Client: The target is a PadR family transcriptional regulator from Natronoarchaeum.

Target sequence: MALFDRTAFQRDLLFIIASADRPSGQDIKARFEAEAATDVNRGNVYPNLDTLVEEGYVEKGRLDSRTNYYSLTEKGFHRLRQRHEWERAKLSSVRLES

Starting minibinder sequence: SYDYEFEEGYIFYDPETNSDIELYIFKKDGKNVYYLFIDDLDDDIDNDDPIDSSDLTDDDAQTIIDYAEKNNPKKITR

Predicted complex (target, then binder):
């Protein structure tokens, strides 16, 4: 399915989770902000993380009494890989002259 | 649908707890879903995940909204 039914922001969140070691929601937010060079409202981040959990792409666990951590499920990893391969295939036809 | 539709937000300072408070309200499957963030300004550790919406009733949220209105909130609407 290559995540065609997910938003660009949700796909970005999935990649950030994949590249981190069981990040908290605040870790995910900070990483996105650093890489995108923009601020993102945490009221935007957490509902989208919960959507990904409800879809079965992300697992939400408890780090301590005040903080949760997130990790990809097997389903999430495979769908993200399918998305990556689809994008790579689309780019394979692009020629850049140097 | 698992998608959340943003309705409104309240951002204010609570002088009684010396905390910055953010309440965000969403619609999901016809029901209100709440995300509450409480930043205790006296706390050196930043581990402020939102209070889970399953722990907030509509009455809890209304209580927070009423309190926000007394504290000069920044309101965000869609």

Consultant: Every structure and every change in binding discussed here is computed by a model, and none is measured.

Client: What happens with Glu22 to Asp, in the binder's second strand?

Consultant: Computed binding stays about the same. Glu22 forms a salt bridge with Arg42 on a target helix, and aspartate keeps it despite being one carbon shorter. Either acid seems able to reach, and the parent sequence stays as it is.

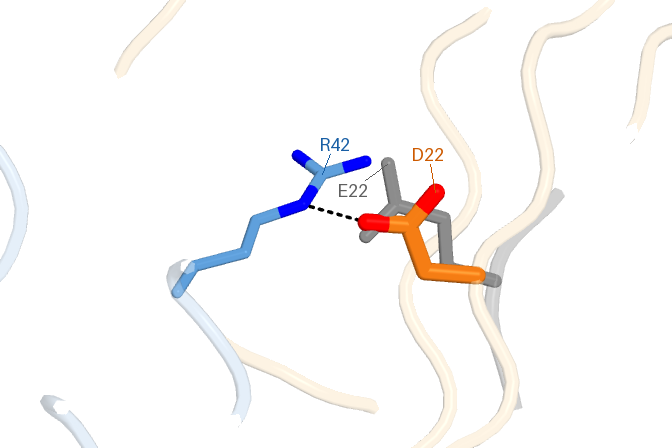
Glu22 to Asp beside target Arg42, with the old side chain in gray, the new one in orange and target residues in blue. Each close-up shows one of several predicted models, with close polar atoms joined by dashes; some don't hold up in repeat predictions, and the text doesn't count them.

Client: And Asn47 to Arg, in a binder loop?

Consultant: No real change is predicted. Asn47 hydrogen-bonds to target Arg66 and, through its backbone, to target Thr67. Arginine gives up those bonds and lies against Arg66, where added packing may offset the repulsion between two positive charges.

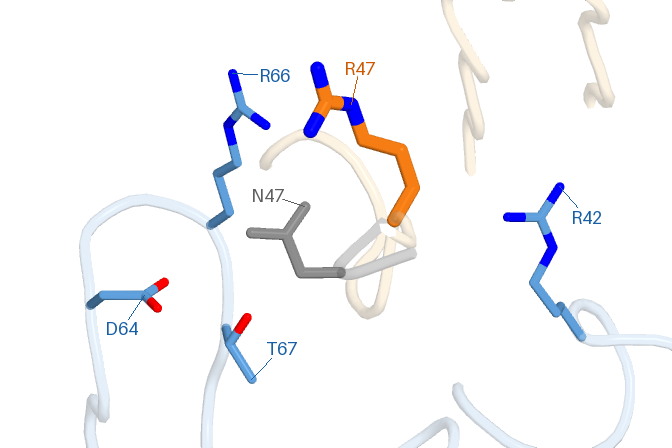
Asn47 to Arg, with target Arg42, Asp64, Arg66 and Thr67.

Client: How does Phe26 to Trp fare in the second strand?

Consultant: This candidate is predicted to bind about as well as the parent sequence. Phe26 rests on target Pro47. Tryptophan keeps that contact, extends to target Asn44 and hydrogen-bonds to the backbone of target Gly43. There is evidently room for a larger ring, but the extra contacts bring no clear benefit.

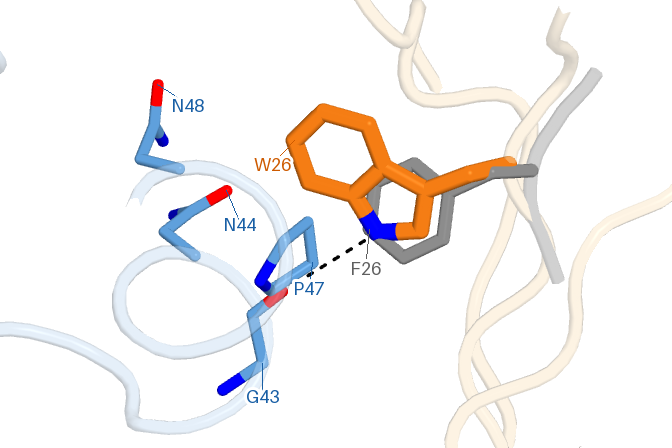
Phe26 to Trp, with target Gly43, Asn44, Pro47 and Asn48.

Client: What about Asn47 to Asp?

Consultant: Affinity is expected to hold steady. An acid might seem a natural partner for target Arg66, yet this one only grazes it, and the asparagine's hydrogen bonds disappear. With both charges tolerated, those bonds look dispensable.

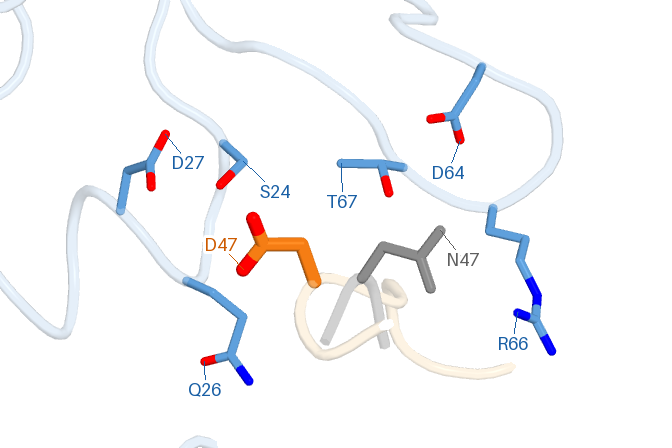
Asn47 to Asp, with target residues including Gln26, Asp64, Arg66 and Thr67.

Client: What does Tyr35 to Leu do in the third strand?

Consultant: Computed binding goes down. Tyr35 lies against Tyr46, Pro47 and Asp50 on a target helix and hydrogen-bonds to Asp50, whereas leucine reaches only Pro47. Binder Tyr4 also loses its hold on target Asp50 and Glu54, and new hydrogen bonds from binder Ile45 and Asp48 do not compensate. Hydrophobicity alone seems insufficient here, so Tyr35 stays.

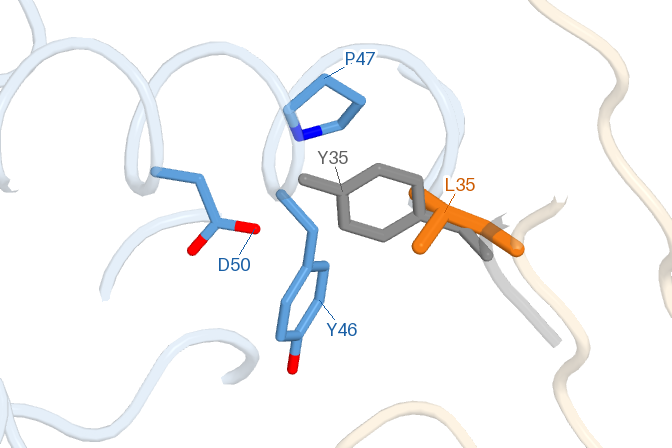
Tyr35 to Leu, with target Tyr46, Pro47 and Asp50.

Client: And the loop edit Asp43 to Glu?

Consultant: The prediction is essentially unchanged. Asp43 makes a salt bridge with target Arg66, while the longer glutamate finds no lasting partner. That bridge probably contributes little, as is common for charge pairs exposed to water.

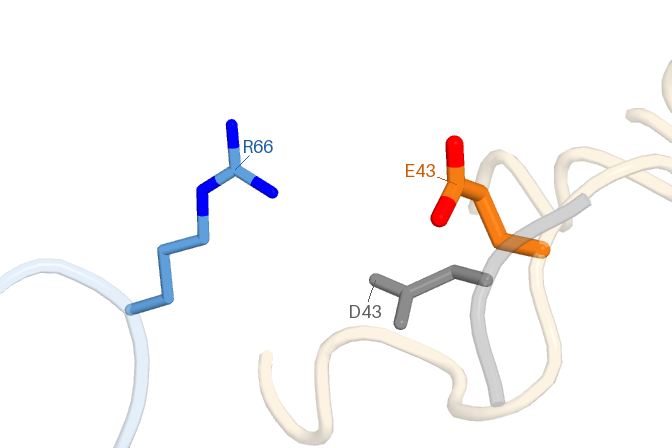
Asp43 to Glu, beside target Arg66.

Client: Near the binder's N-terminus, what comes of Tyr2 to Arg?

Consultant: Neither a gain nor a loss is predicted. Tyr2 sits against target Glu54 and Glu55, with a backbone hydrogen bond to target Thr51. Arginine keeps only the Glu55 contact but adds a salt bridge there. Positive charge suits this acidic patch, and the exchange appears roughly even.

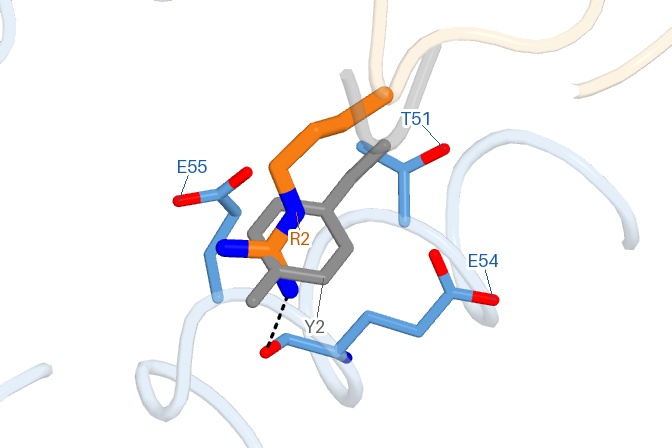
Tyr2 to Arg, with target Thr51, Glu54 and Glu55.

Client: How about Asp39 to His, in the third strand?

Consultant: Computed binding hardly moves. Histidine loses the aspartate's salt bridge to target Arg42 and makes no steady contact of its own. However, binder Asp46 now pairs with Arg42, so another acid may be covering the loss.

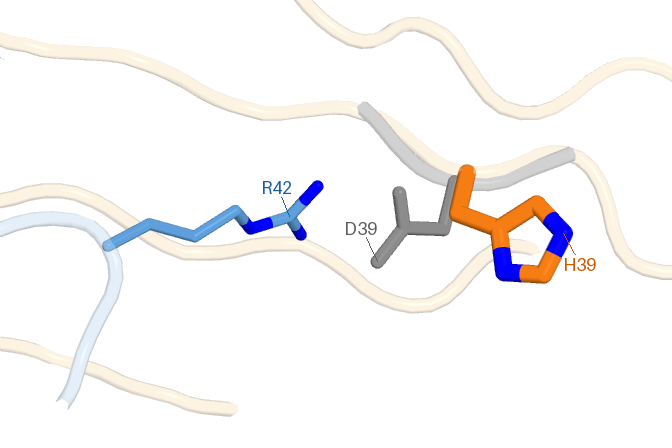
Asp39 to His, beside target Arg42.

Client: In the same strand, what is the effect of Phe37 to Tyr?

Consultant: It brings a large predicted loss. Phe37 packs against both Arg42 and Tyr46 of the target. Tyrosine still touches Arg42 and gains a hydrogen bond to target Gln26, but loses Tyr46. Accommodating the hydroxyl may pull the ring away from its aromatic partner, at a cost the new bond cannot repay. The parent sequence keeps phenylalanine.

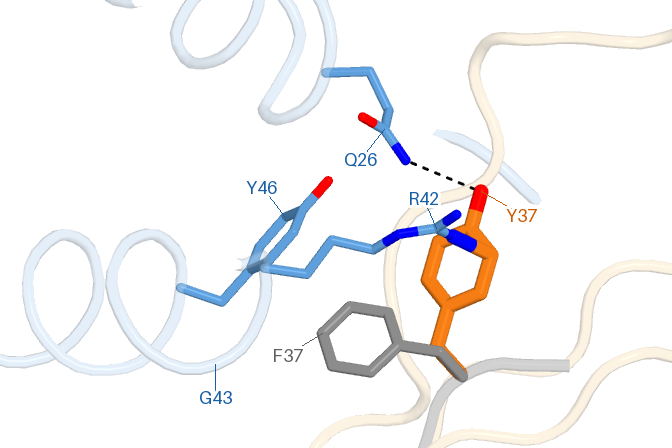
Phe37 to Tyr, with target Gln26, Arg42, Gly43 and Tyr46.

Client: And Asn32 to Ser, also in that strand?

Consultant: The model sees little difference in binding. Neither residue has a steady contact with the target. Elsewhere, binder Tyr24 stops packing against target Asn41, apparently at little cost.

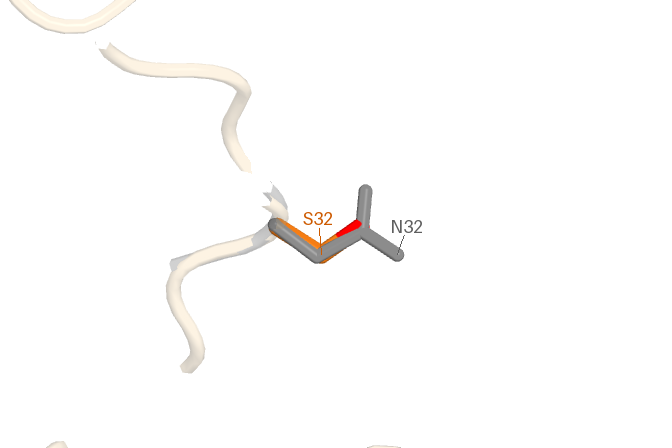
Asn32 to Ser, with no target residue near enough to be drawn.

Client: What about Tyr35 to Ser?

Consultant: This candidate is predicted to bind far worse. The model cannot place it on the target with confidence, so its contacts are unknown. Serine has a hydroxyl but lacks the reach and surface that let tyrosine span target Tyr46, Pro47 and Asp50. Together with leucine, it suggests that the large ring anchors the interface.

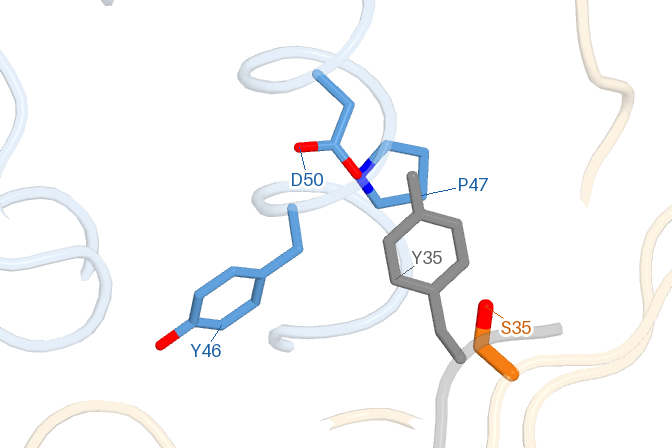
Tyr35 to Ser, with target Tyr46, Pro47 and Asp50.

Client: What happens with Asp46 to Glu, in a binder loop?

Consultant: Expected affinity stays level. Asp46 only brushes target Gln26, and glutamate has no persistent contact, so there is little to lose by lengthening the acid.

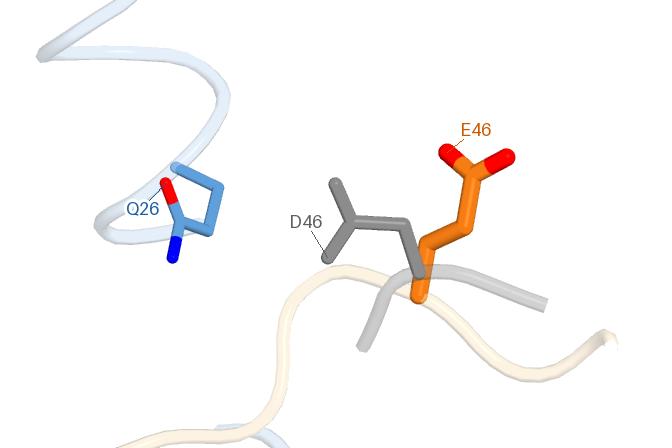
Asp46 to Glu, near target Gln26.

Client: And Asp46 to Pro?

Consultant: Computed binding goes up, and this candidate becomes the parent sequence. The contacts do not explain it: proline replaces the faint touch on target Gln26 with no steady contact, and binder Asp49 loses its hydrogen bond to target Tyr46. Proline restricts the backbone, so it may favor a useful loop shape in a way glutamate cannot.

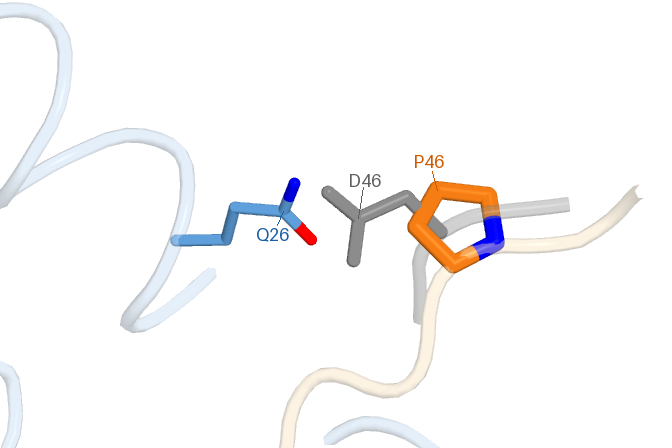
Asp46 to Pro, near target Gln26.

Client: With Pro46 in place, what does the loop edit Asp55 to Phe do?

Consultant: Predicted binding is much the same. Neither side chain engages the target, so the added ring goes unused. Binder Asp49 regains its hydrogen bond to target Tyr46 while losing a backbone bond to target Arg66. The edit is not carried forward.

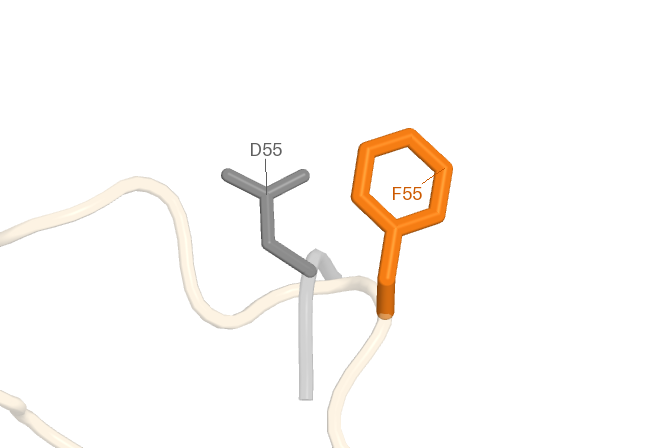
Asp55 to Phe, with no target residue near enough to be drawn.

Client: How does Glu22 to Tyr fare?

Consultant: It is expected to reduce affinity. Tyrosine packs against target Arg42 but cannot form the salt bridge that both glutamate and aspartate make. Binder Asp3 also loses its bridge to target Arg6, binder Tyr2 loses its bond to target Thr51, and binder Asp49 changes partners. The missing charge is a plausible cause, though those shifts may contribute. Glu22 stays.

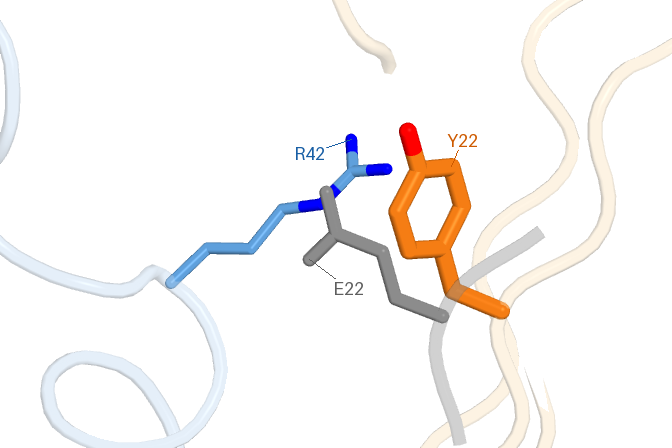
Glu22 to Tyr, beside target Arg42.

Client: And Lys28 to Tyr, in the second strand?

Consultant: The edit is predicted to destabilize the complex. Lysine's salt bridge with target Glu54 becomes a hydrogen bond from a neutral side chain, and binder Tyr2 loses its contacts with target Thr51, Glu54 and Glu55. A flexible positive residue probably suits this acidic stretch better than a bulky ring, and Lys28 remains.

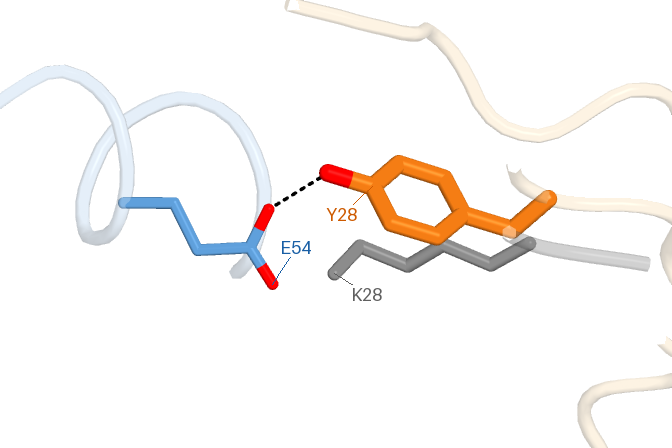
Lys28 to Tyr, beside target Glu54.

Client: What comes of Asp48 to Gly, in the loop that holds Pro46?

Consultant: That is a predicted gain, and Gly48 joins Pro46 in the parent sequence. Asp48 hydrogen-bonds to target Ser24, Tyr46 and the Gln26 backbone, and packs against Gln26 and Thr67. Glycine gives up the side-chain contacts, keeps a backbone bond to Tyr46 and adds one to target Arg42. Binder Asp49 now packs on and hydrogen-bonds to target Tyr46, while losing some contacts with Arg66 and Asn68. Glycine may let the loop settle more comfortably, and it avoids the cost of stripping water from a charged group.

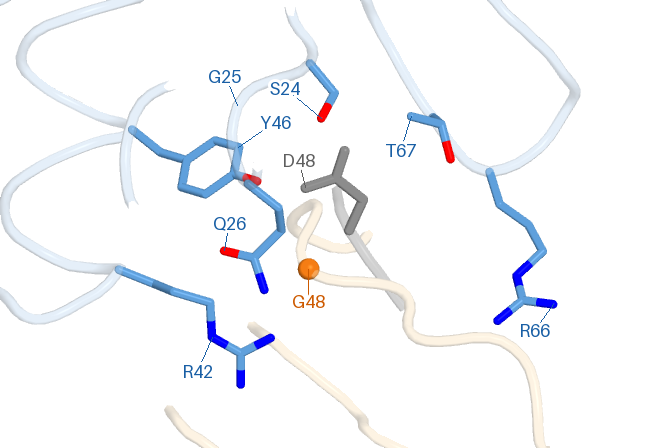
Asp48 to Gly, with target residues including Ser24, Gln26, Arg42, Tyr46 and Thr67.

Client: And next door, Asp49 to Tyr?

Consultant: The candidate is predicted to bind worse, so Asp49 stays. Aspartate packs against target Tyr46 and hydrogen-bonds to it and to the backbone of target Asn68. Tyrosine instead lies against target Arg66, and binder Gly48 loses both backbone bonds. The bulky ring seems to dislodge the loop from a position that the small acid supports.

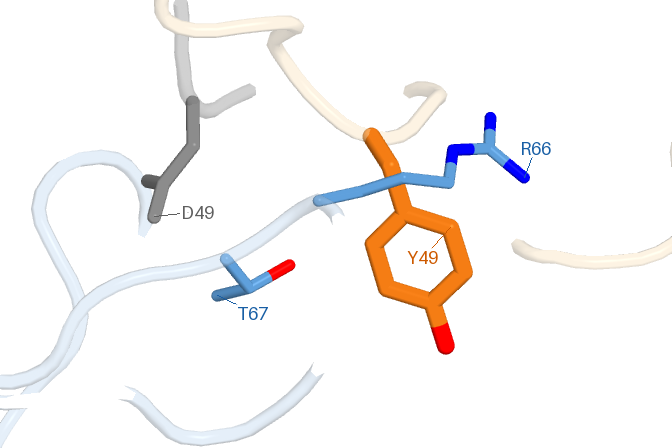
Asp49 to Tyr, with the old binder laid onto the new pose and target Arg66 and Thr67 drawn.

Client: Which design comes out best overall?

Consultant: The one carrying Asp46 to Pro and Asp48 to Gly. It is predicted to bind far better than the starting design, and its modelled interface is confident.

Final sequence: SYDYEFEEGYIFYDPETNSDIELYIFKKDGKNVYYLFIDDLDDDIPNGDPIDSSDLTDDDAQTIIDYAEKNNPKKITR

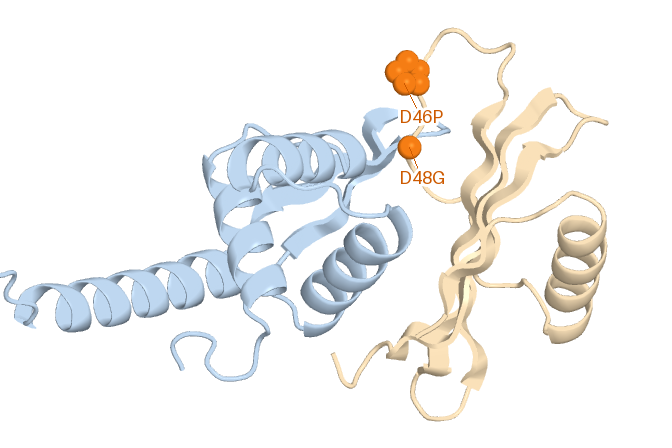
The whole final complex, with the target in pale blue, the binder in pale orange and the side chains that differ from the start as orange spheres.

Client: So what does this target want from a binder?

Consultant: The predictions favor aromatic cover for the target helix running through Arg42, Tyr46, Pro47 and Asp50. Binder Tyr35 and Phe37 matter most: position 35 wants a large ring that can also hydrogen-bond, and position 37 a ring without a hydroxyl. Binder Tyr4, Tyr24 and Phe26 extend that cover, with tryptophan tolerated at 26.

Around this core, the model prefers matching charges, with an acid at binder position 22 for target Arg42 and lysine at 28 for target Glu54. The salt bridges from binder Asp39 and Asp43 look more expendable. In the binder loop, it favors proline at 46, glycine at 48 for backbone bonds to target Arg42 and Tyr46, and aspartate at 49, with Pro50 also resting on target Tyr46.

The predictions argue against shrinking binder Tyr35 or putting tyrosine at 22, 28, 37 or 49. They also caution against choosing edits just for new contacts, since both predicted gains replace an acidic side chain with a residue that seems to act through loop shape.